# Point mutations in a minibinder against bacteriohemerythrin

The binder covered a largely helical surface of bacteriohemerythrin from Dechloromonas, where small and nonpolar side chains lay between acidic residues and short stretches of loop. The 64-residue minibinder met this surface with its second helix. All structures and binding effects described here were computed, and however plausible, none was measured.

Target sequence: MNDSLIRSVPCSLNAPLLNADRRLLAGLINRLHHSQDLAVGSEAITDILGELTAYAFETLSREEQVLAAIGVAMSTRHAREHLRFQEYIANHCLQAALGVNATKELLHFLIAWWHDHILGTDLADIRTHGPNLGLSPP

Starting binder sequence: MRRLSPEEKARRVRAVEREFAGMAEEALAFIARQDDPAERRRLRHRLRNLGWYYAYLIFRIERA

Predicted starting complex, target first:
């Protein structure tokens, strides 16, 4: 069954690296959805968690750098959302290390974060500041 | 409240690294005593997850 919860959606037509990072996250969410009944110590879940930590600690930091480079100031709310995501992922890894299976809770968190952060906050910051920097919104 | 100097950050990072290394050594010894290869693999993956939590602790210190 080909059952994808998250479709890749272009969030910024002028930032292809950010779009690639978003496609990566959507893929991870879909992999987690299809693996959600596996044991917490399985290779599949552990590999997904490793890729999620790389996203949380490396990719989000790169997003901050990209936005700064095009003159888009990241709002305090936007920065807090990144920190909350990073903290949530880390605490989940600790729970998984202790043998606690919270995979379904993680999946729900990621889906909510995708909708609230990816489709909401990231787009709002670009739309708010893009025209002022001579960038044309699509 | 005091911001951490680079030297204090380095000291705290080394302390976190030593703590994880000690826990990992004990965990690996326990894992080696398990007879079931599948259980050894699962426990190694749980140790990997603990390592990522410790990477977060270091990430927080570096940004302090």
């Amino acid at each position: 069954m080909n059952d994808s919860l998250i479709r890749s959606v272009p969030c910024s037509l002028n930032a292809p690296l950010l779009n690639a990072d978003r496609r990566l996250l959507a893929g991870l969410i879909n992999r987690l959805h299809h693996s959600q009944d596996l044991a917490v110590g399985s290779e599949a879940i552990t590999d997904i968690l490793g890729e999620l930590t790389a996203y949380a600690f490396e990719t989000l930091s790169r997003e901050e750098q990209v936005l700064a480079a095009i003159g888009v100031a990241m709002s305090t709310r936007h920065a807090r959302e990144h920190l909350r995501f990073q903290e949530y992922i880390a605490n989940h890894c600790l729970q998984a290390a202790l043998g606690v299976n919270a995979t379904k809770e993680l999946l729900h968190f990621l889906i909510a974060w995708w909708h609230d952060h990816i489709l909401g906050t990231d787009l709002a910051d670009i739309r708010t500041h893009g025209p002022n920097l001579g960038l044309s919104p699509p | 409240m005091r911001r951490l100097s680079p030297e204090e950050k380095a000291r705290r990072v080394r302390a976190v690294e030593r703590e994880f290394a000690g826990m990992a050594e004990e965990a690996l010894a326990f894992i080696a005593r398990q007879d079931d290869p599948a259980e050894r693999r699962r426990l190694r993956h749980r140790l990997r997850n603990l390592g990522w939590y410790y990477a977060y602790l270091i990430f927080r210190i570096e940004r302090a």

Each variant carried a single mutation in the binder's second helix and was compared with the best design so far, initially the starting design.

## Y53V

Should Y53V be adopted, the prediction was that the target would be held far more weakly. The binder's Tyr53 had rested against target Ala90 and Leu94, whereas the valine variant could not be placed reliably. Valine is short and a poor helix former, so it may have left this patch uncovered or unsettled the helix.

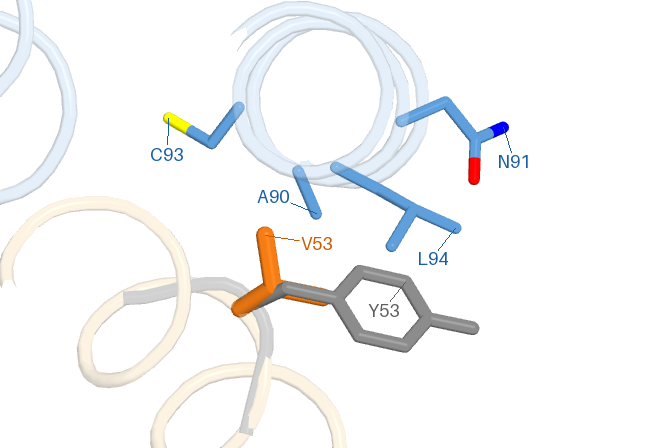
Y53V overlaid on the earlier design's pose near target Ala90, Cys93 and Leu94, with the old side chain gray, the new one orange and target residues blue. Dashes in these pictures mark polar contacts in a single prediction; the text goes by what most predictions agree on, which may be fewer bonds.

## R63Y

Given R63Y, the variant was expected to fall short of the best design so far in binding. Arg63, near the binder's C terminus, had only grazed target Ser61 and Glu64, and with tyrosine the binding mode became uncertain. Such light contact explained little, although a positive charge near Glu64 may have been useful.

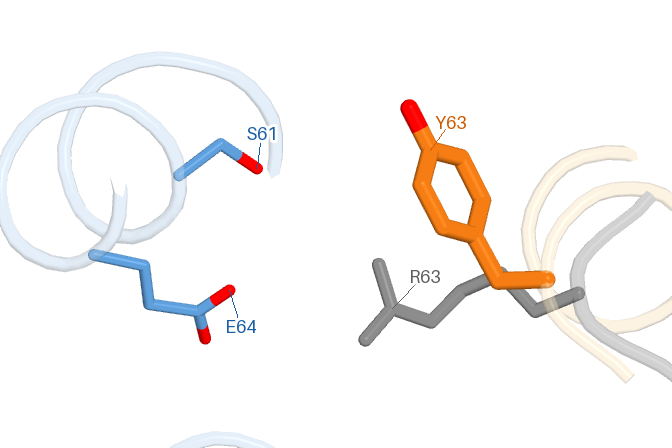
R63Y beside target Ser61 and Glu64.

## Y53F

The Y53F variant was modelled as a much looser binder than the best design so far, and its position on the target was unresolved. Phenylalanine kept the ring that had met target Ala90 and Leu94 and lacked only the hydroxyl. No hydrogen bond had been seen for that group, so the contacts did not explain the loss.

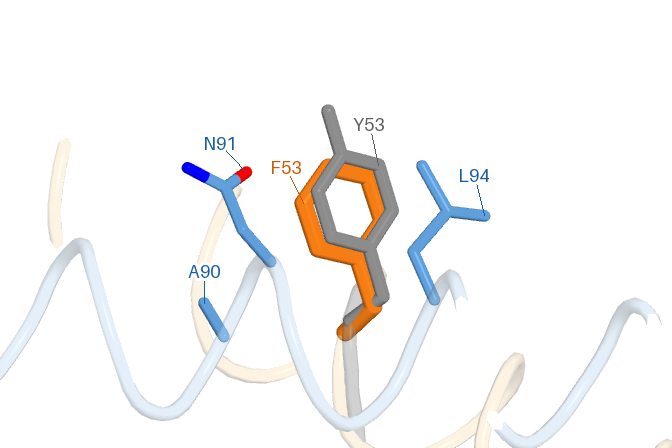
Y53F overlaid on the earlier design's pose near target Ala90, Asn91 and Leu94.

## R63I

For R63I, the finding was that predicted binding deteriorated. No dependable arrangement of the complex emerged. Isoleucine, like tyrosine, put an uncharged side chain where the binder had brushed target Ser61 and Glu64, suggesting that this polar edge suited arginine better.

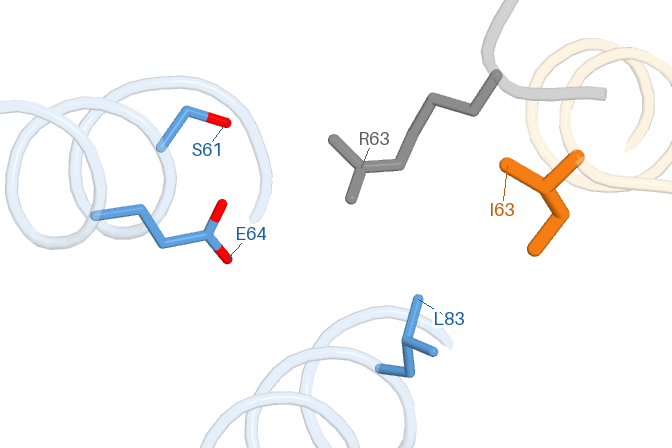
R63I with target Ser61, Glu64 and Leu83.

## R48L

With R48L in place, the target was predicted to be held more weakly. The binder's Arg48 had lain against target Thr46 and formed a salt bridge with target Asp47. The leucine variant had no well-defined pose, plausibly because leucine could offer nonpolar contact but no partner for the carboxylate.

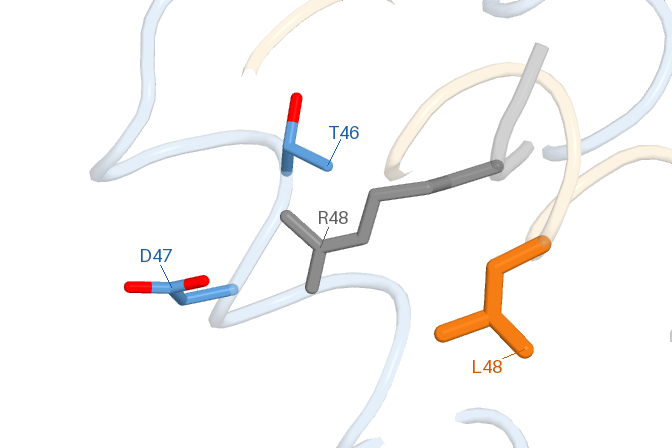
R48L beside target Thr46 and Asp47.

## R46F

Given R46F, the variant was expected to roughly equal the best design so far in binding, and it was not carried forward. The binder's Arg46 had touched target Ala97 and hydrogen-bonded to the backbone of Ala97 and Leu98. Phenylalanine gave up those bonds, stayed against Ala97 and reached target loop residues Val40, Gly41 and Gly99. Elsewhere, binder His45 gained contact with target Ser42, and binder Asn49 lost target Cys93. The broader packing appeared to offset the lost hydrogen bonds.

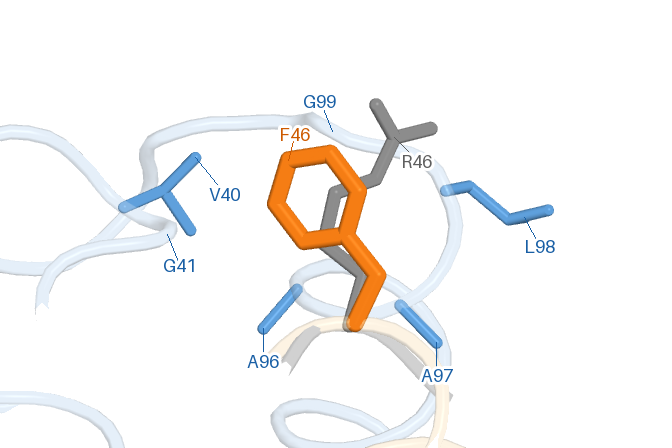
R46F among target Val40, Gly41, Ala97, Leu98 and Gly99.

## R48Y

R48Y produced a looser binder in the model, with no trustworthy placement on the target. Tyrosine can donate a hydrogen bond, but being neutral it could not reproduce the salt bridge from binder Arg48 to target Asp47, which probably accounted for the decline.

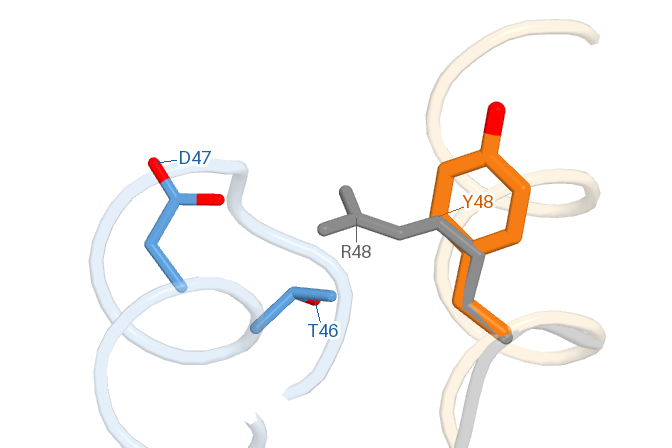
R48Y next to target Thr46 and Asp47.

## L50E

For L50E, computed binding deteriorated sharply. The binder's Leu50 had sat against target Ala97, and the glutamate variant could not be docked with confidence. A carboxylate beside this nonpolar surface would probably shed water without gaining a charged partner.

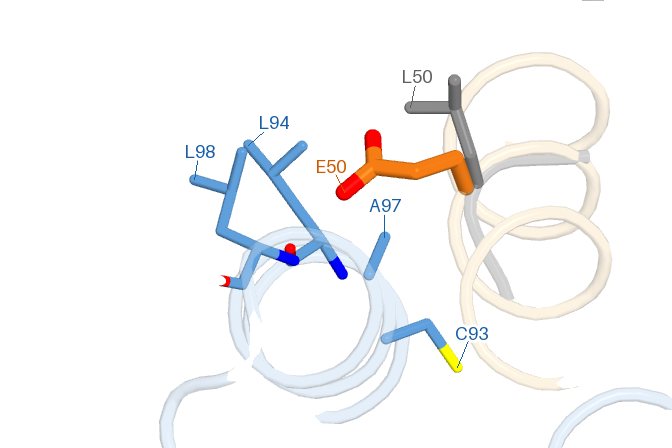
L50E overlaid on the earlier design's pose near target Leu94, Ala97 and Leu98.

## L50W

Were L50W adopted, the target was expected to be held more weakly. Tryptophan preserved the hydrophobic character of binder Leu50, yet the geometry of the complex became uncertain. The indole may have been too bulky for the space against target Ala97.

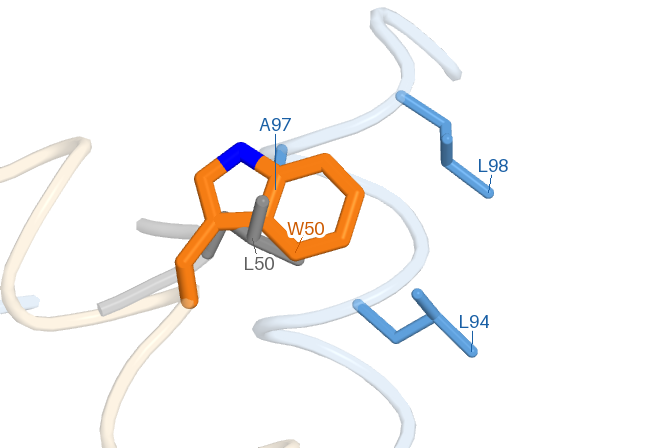
L50W with target Leu94, Ala97 and Leu98.

## L50Y

Given L50Y, predicted binding fell short of that of the best design so far. The contact between binder Leu50 and target Ala97 gave way to a poorly defined interface. As with tryptophan, a rigid ring seemed a poor substitute for a compact aliphatic group.

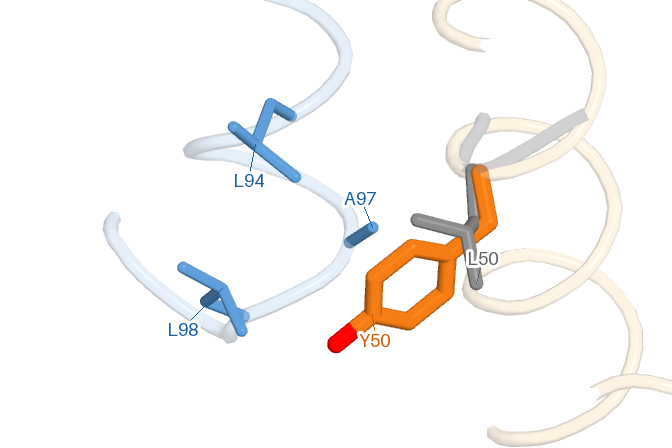
L50Y near target Leu94, Ala97 and Leu98.

## L50S

The L50S variant was computed to be a looser binder and did not settle into a clear pose. Serine was probably too small and polar to cover target Ala97. Together, the substitutions at binder position 50 suggested that both the size and the nonpolar character of leucine mattered.

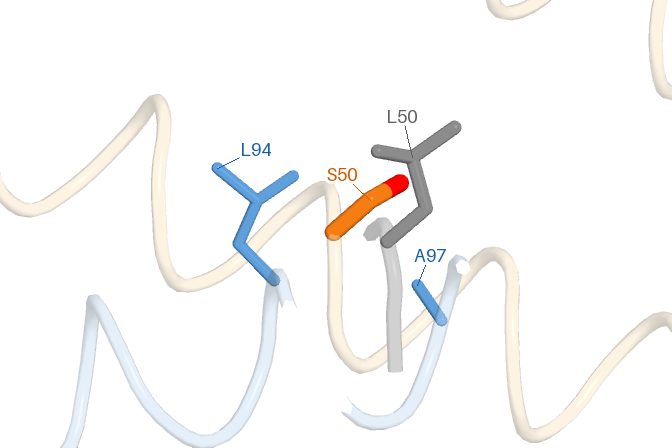
L50S beside target Leu94 and Ala97.

## R46K

For R46K, predicted binding deteriorated greatly, and the binder's placement was in doubt. Lysine kept the charge of binder Arg46 but lacked the flat guanidinium suited to bonding with the backbone of target Ala97 and Leu98. Since neutral phenylalanine had been tolerated, the position seemed to need either those bonds or broad packing, and lysine perhaps supplied neither.

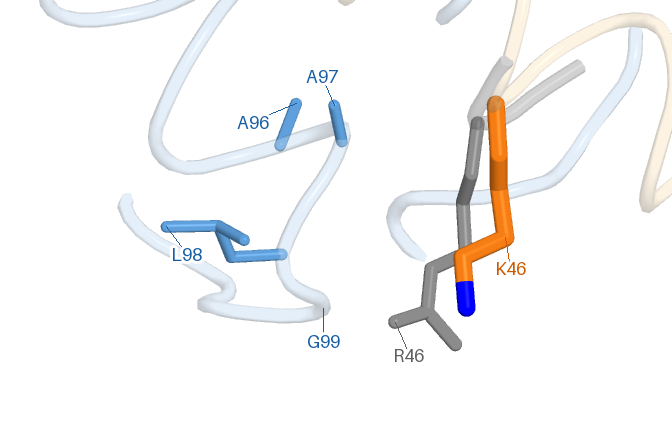
R46K near target Ala96, Ala97, Leu98 and Gly99.

## R48F

Should R48F be adopted, the modelled hold on the target would be far weaker. No reliable complex was obtained. Like leucine and tyrosine, phenylalanine removed the charge facing target Asp47, again pointing to the salt bridge, although the contacts did not show why this loss was larger.

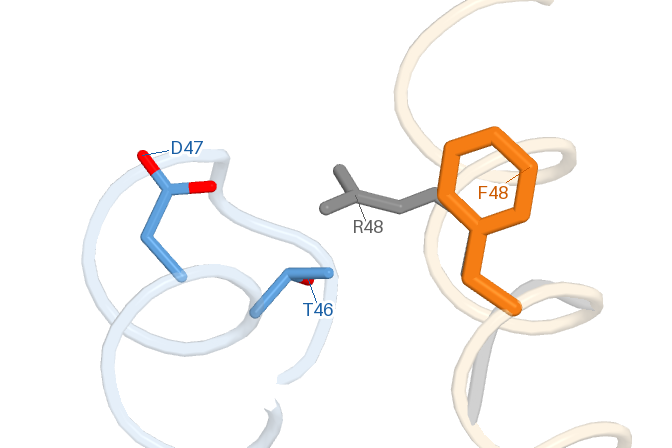
R48F beside target Thr46 and Asp47.

## Y53Q

Given Y53Q, the variant was expected to bind far less well than the best design so far, and its pose was indeterminate. Glutamine offered a polar tip but no ring to cover target Ala90 and Leu94. Taken with valine and phenylalanine, this suggested that binder position 53 needed the whole tyrosine side chain.

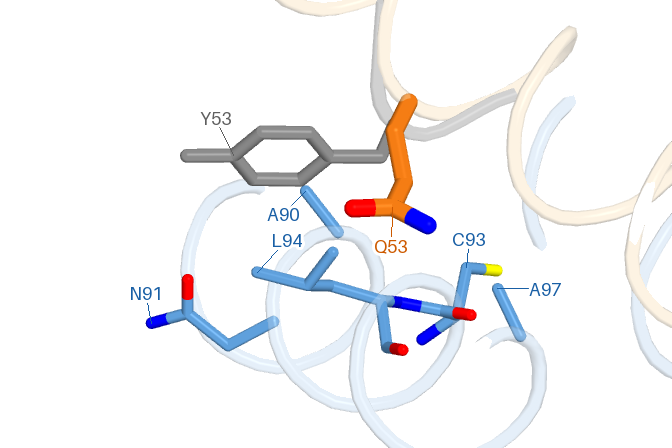
Y53Q overlaid on the earlier design's pose near target Ala90, Asn91, Leu94 and Ala97.

## W52F

W52F yielded a much tighter predicted binder, which became the best design so far. The binder's Trp52 had lain across target Thr46, Leu49, Gly50, Thr53 and Cys93, and phenylalanine kept all of these except Thr46. Binder His45 gained target Ser42, while binder Asn49 lost target Cys93.

The smaller ring may have fitted the shallow surface over target Gly50 more easily. The neighbouring changes were unlikely to explain the gain alone, since they had also accompanied R46F.

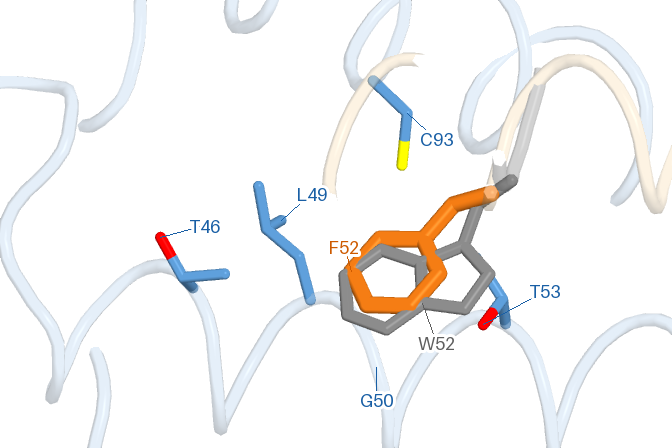
W52F among target Thr46, Leu49, Gly50, Thr53 and Cys93.

## N49I

For N49I, made on the W52F background, predicted binding improved, and the double mutant became the best design so far. The binder's Asn49 had touched target Ala96 and Ala97. Isoleucine left Ala96, kept Ala97 and reached target Thr46, Leu49 and Cys93, while binder Arg42 came against target Gly41. Replacing a polar amide with a branched hydrocarbon probably filled this largely nonpolar site better, bridging the target helices beside binder Phe52.

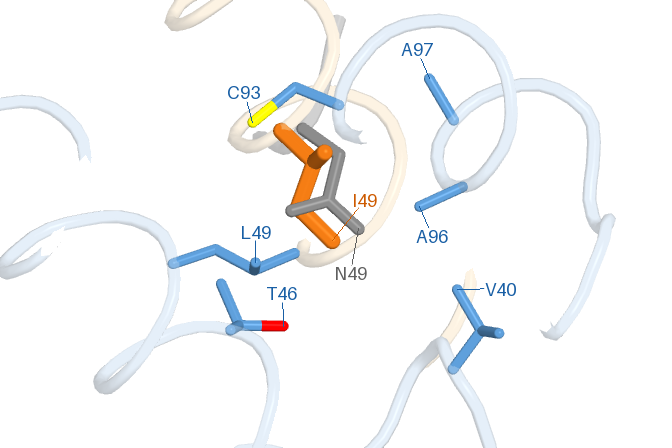
N49I among target Thr46, Leu49, Cys93, Ala96 and Ala97.

## A55R

With A55R added to W52F and N49I, the target was predicted to be held about equally tightly, and the mutation was not retained. Alanine and arginine at binder position 55 both merely skimmed target Phe57. The longer side chain presumably extended into solvent, where it made little difference.

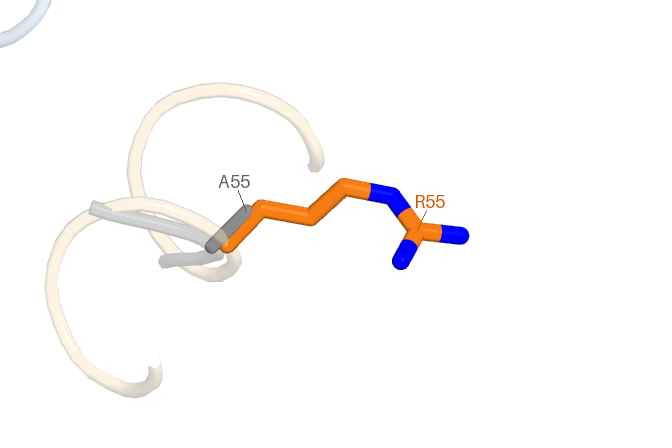
A55R, with no target residue close enough to be drawn.

## Y56Q

Given Y56Q, the variant was expected to fall far short of the best design so far in binding. The binder's Tyr56 had contacted target Phe57, Glu87 and Ala90. Glutamine lost Glu87 but kept the others, met target Thr53, and hydrogen-bonded to Thr53 and the backbone of Ala90. Binder Ile49 gained target Ala96, binder Phe52 exchanged target Cys93 for Thr46, and binder Phe59 lost target Gln86. The new hydrogen bonds apparently could not make up for the missing ring and the shifted packing around it.

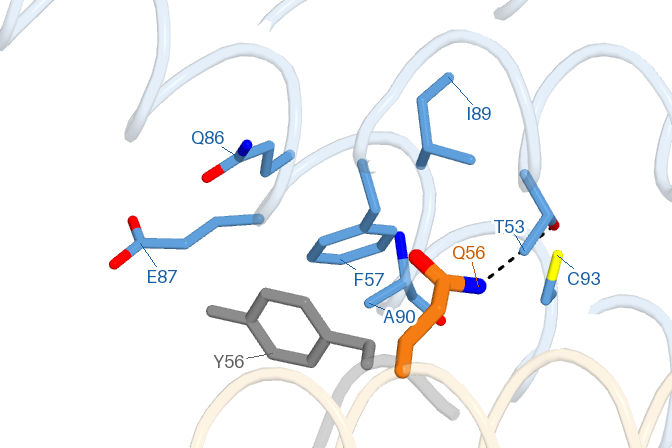
Y56Q with target Thr53, Phe57, Gln86, Glu87 and Ala90.

## Y56L

The Y56L variant was modelled as a looser binder than the best design so far. Leucine kept target Phe57 and Ala90 and added Thr53 and Ile89, but no longer reached Glu87, and binder Phe52 lost target Cys93. The milder decline than with glutamine suggested that nonpolar bulk helped here, while tyrosine's length and aromatic ring suited the site best.

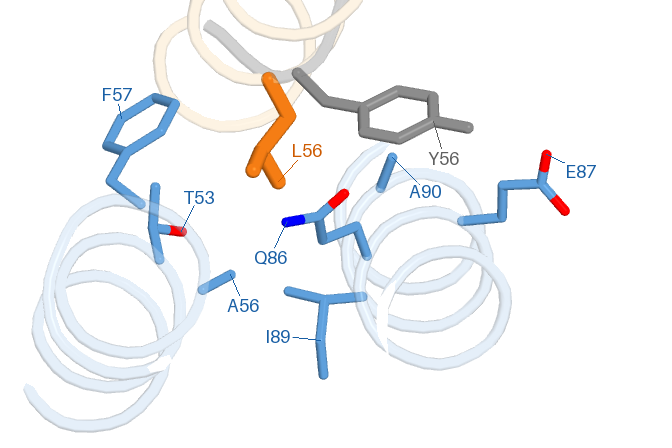
Y56L with target Thr53, Phe57, Glu87, Ile89 and Ala90.

## Final design and preferences of the target

The best design overall combined W52F and N49I. It was predicted to bind far better than the starting design, with a confidently modelled interface.

Final binder sequence: MRRLSPEEKARRVRAVEREFAGMAEEALAFIARQDDPAERRRLRHRLRILGFYYAYLIFRIERA

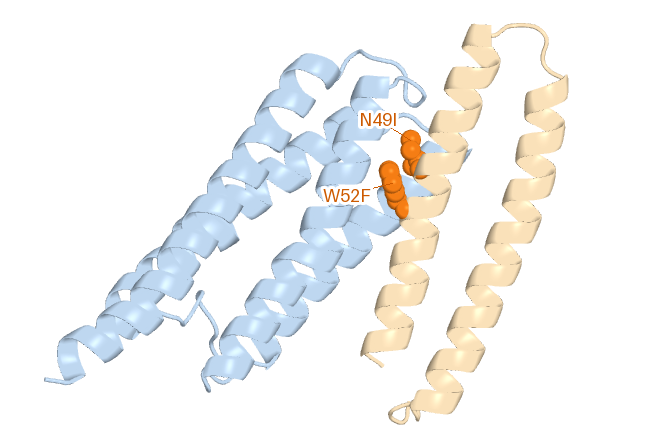
The final complex, with the target pale blue, the binder pale orange and the side chains that differ from the start shown as orange spheres.

The predictions favored a closely fitted nonpolar centre on the binder. This comprised isoleucine at position 49 and phenylalanine at 52 against the target surface around Leu49 and Cys93, and leucine at 50 against target Ala97. Tyrosine was preferred at binder position 53, over target Ala90 and Leu94, and at 56, against target Phe57, Glu87 and Ala90. Binder His45 and Phe59 also contacted the target but were not varied.

Around this centre, the predictions favored arginine at binder positions 48 and 63, which in the final model formed salt bridges with target Asp47 and Glu64, respectively. Binder position 46 accepted either arginine, bonded to the backbone of target Ala97 and Leu98, or phenylalanine, lying against the nearby loops. Position 55 tolerated both alanine and arginine.

The predictions argued against uncharged replacements for binder Arg48 or Arg63, lysine at 46, and charged, small polar or aromatic residues at 50. They also disfavored the bulkier tryptophan at 52 and every tested replacement for Tyr53 or Tyr56, even one that kept the ring or added hydrogen bonds.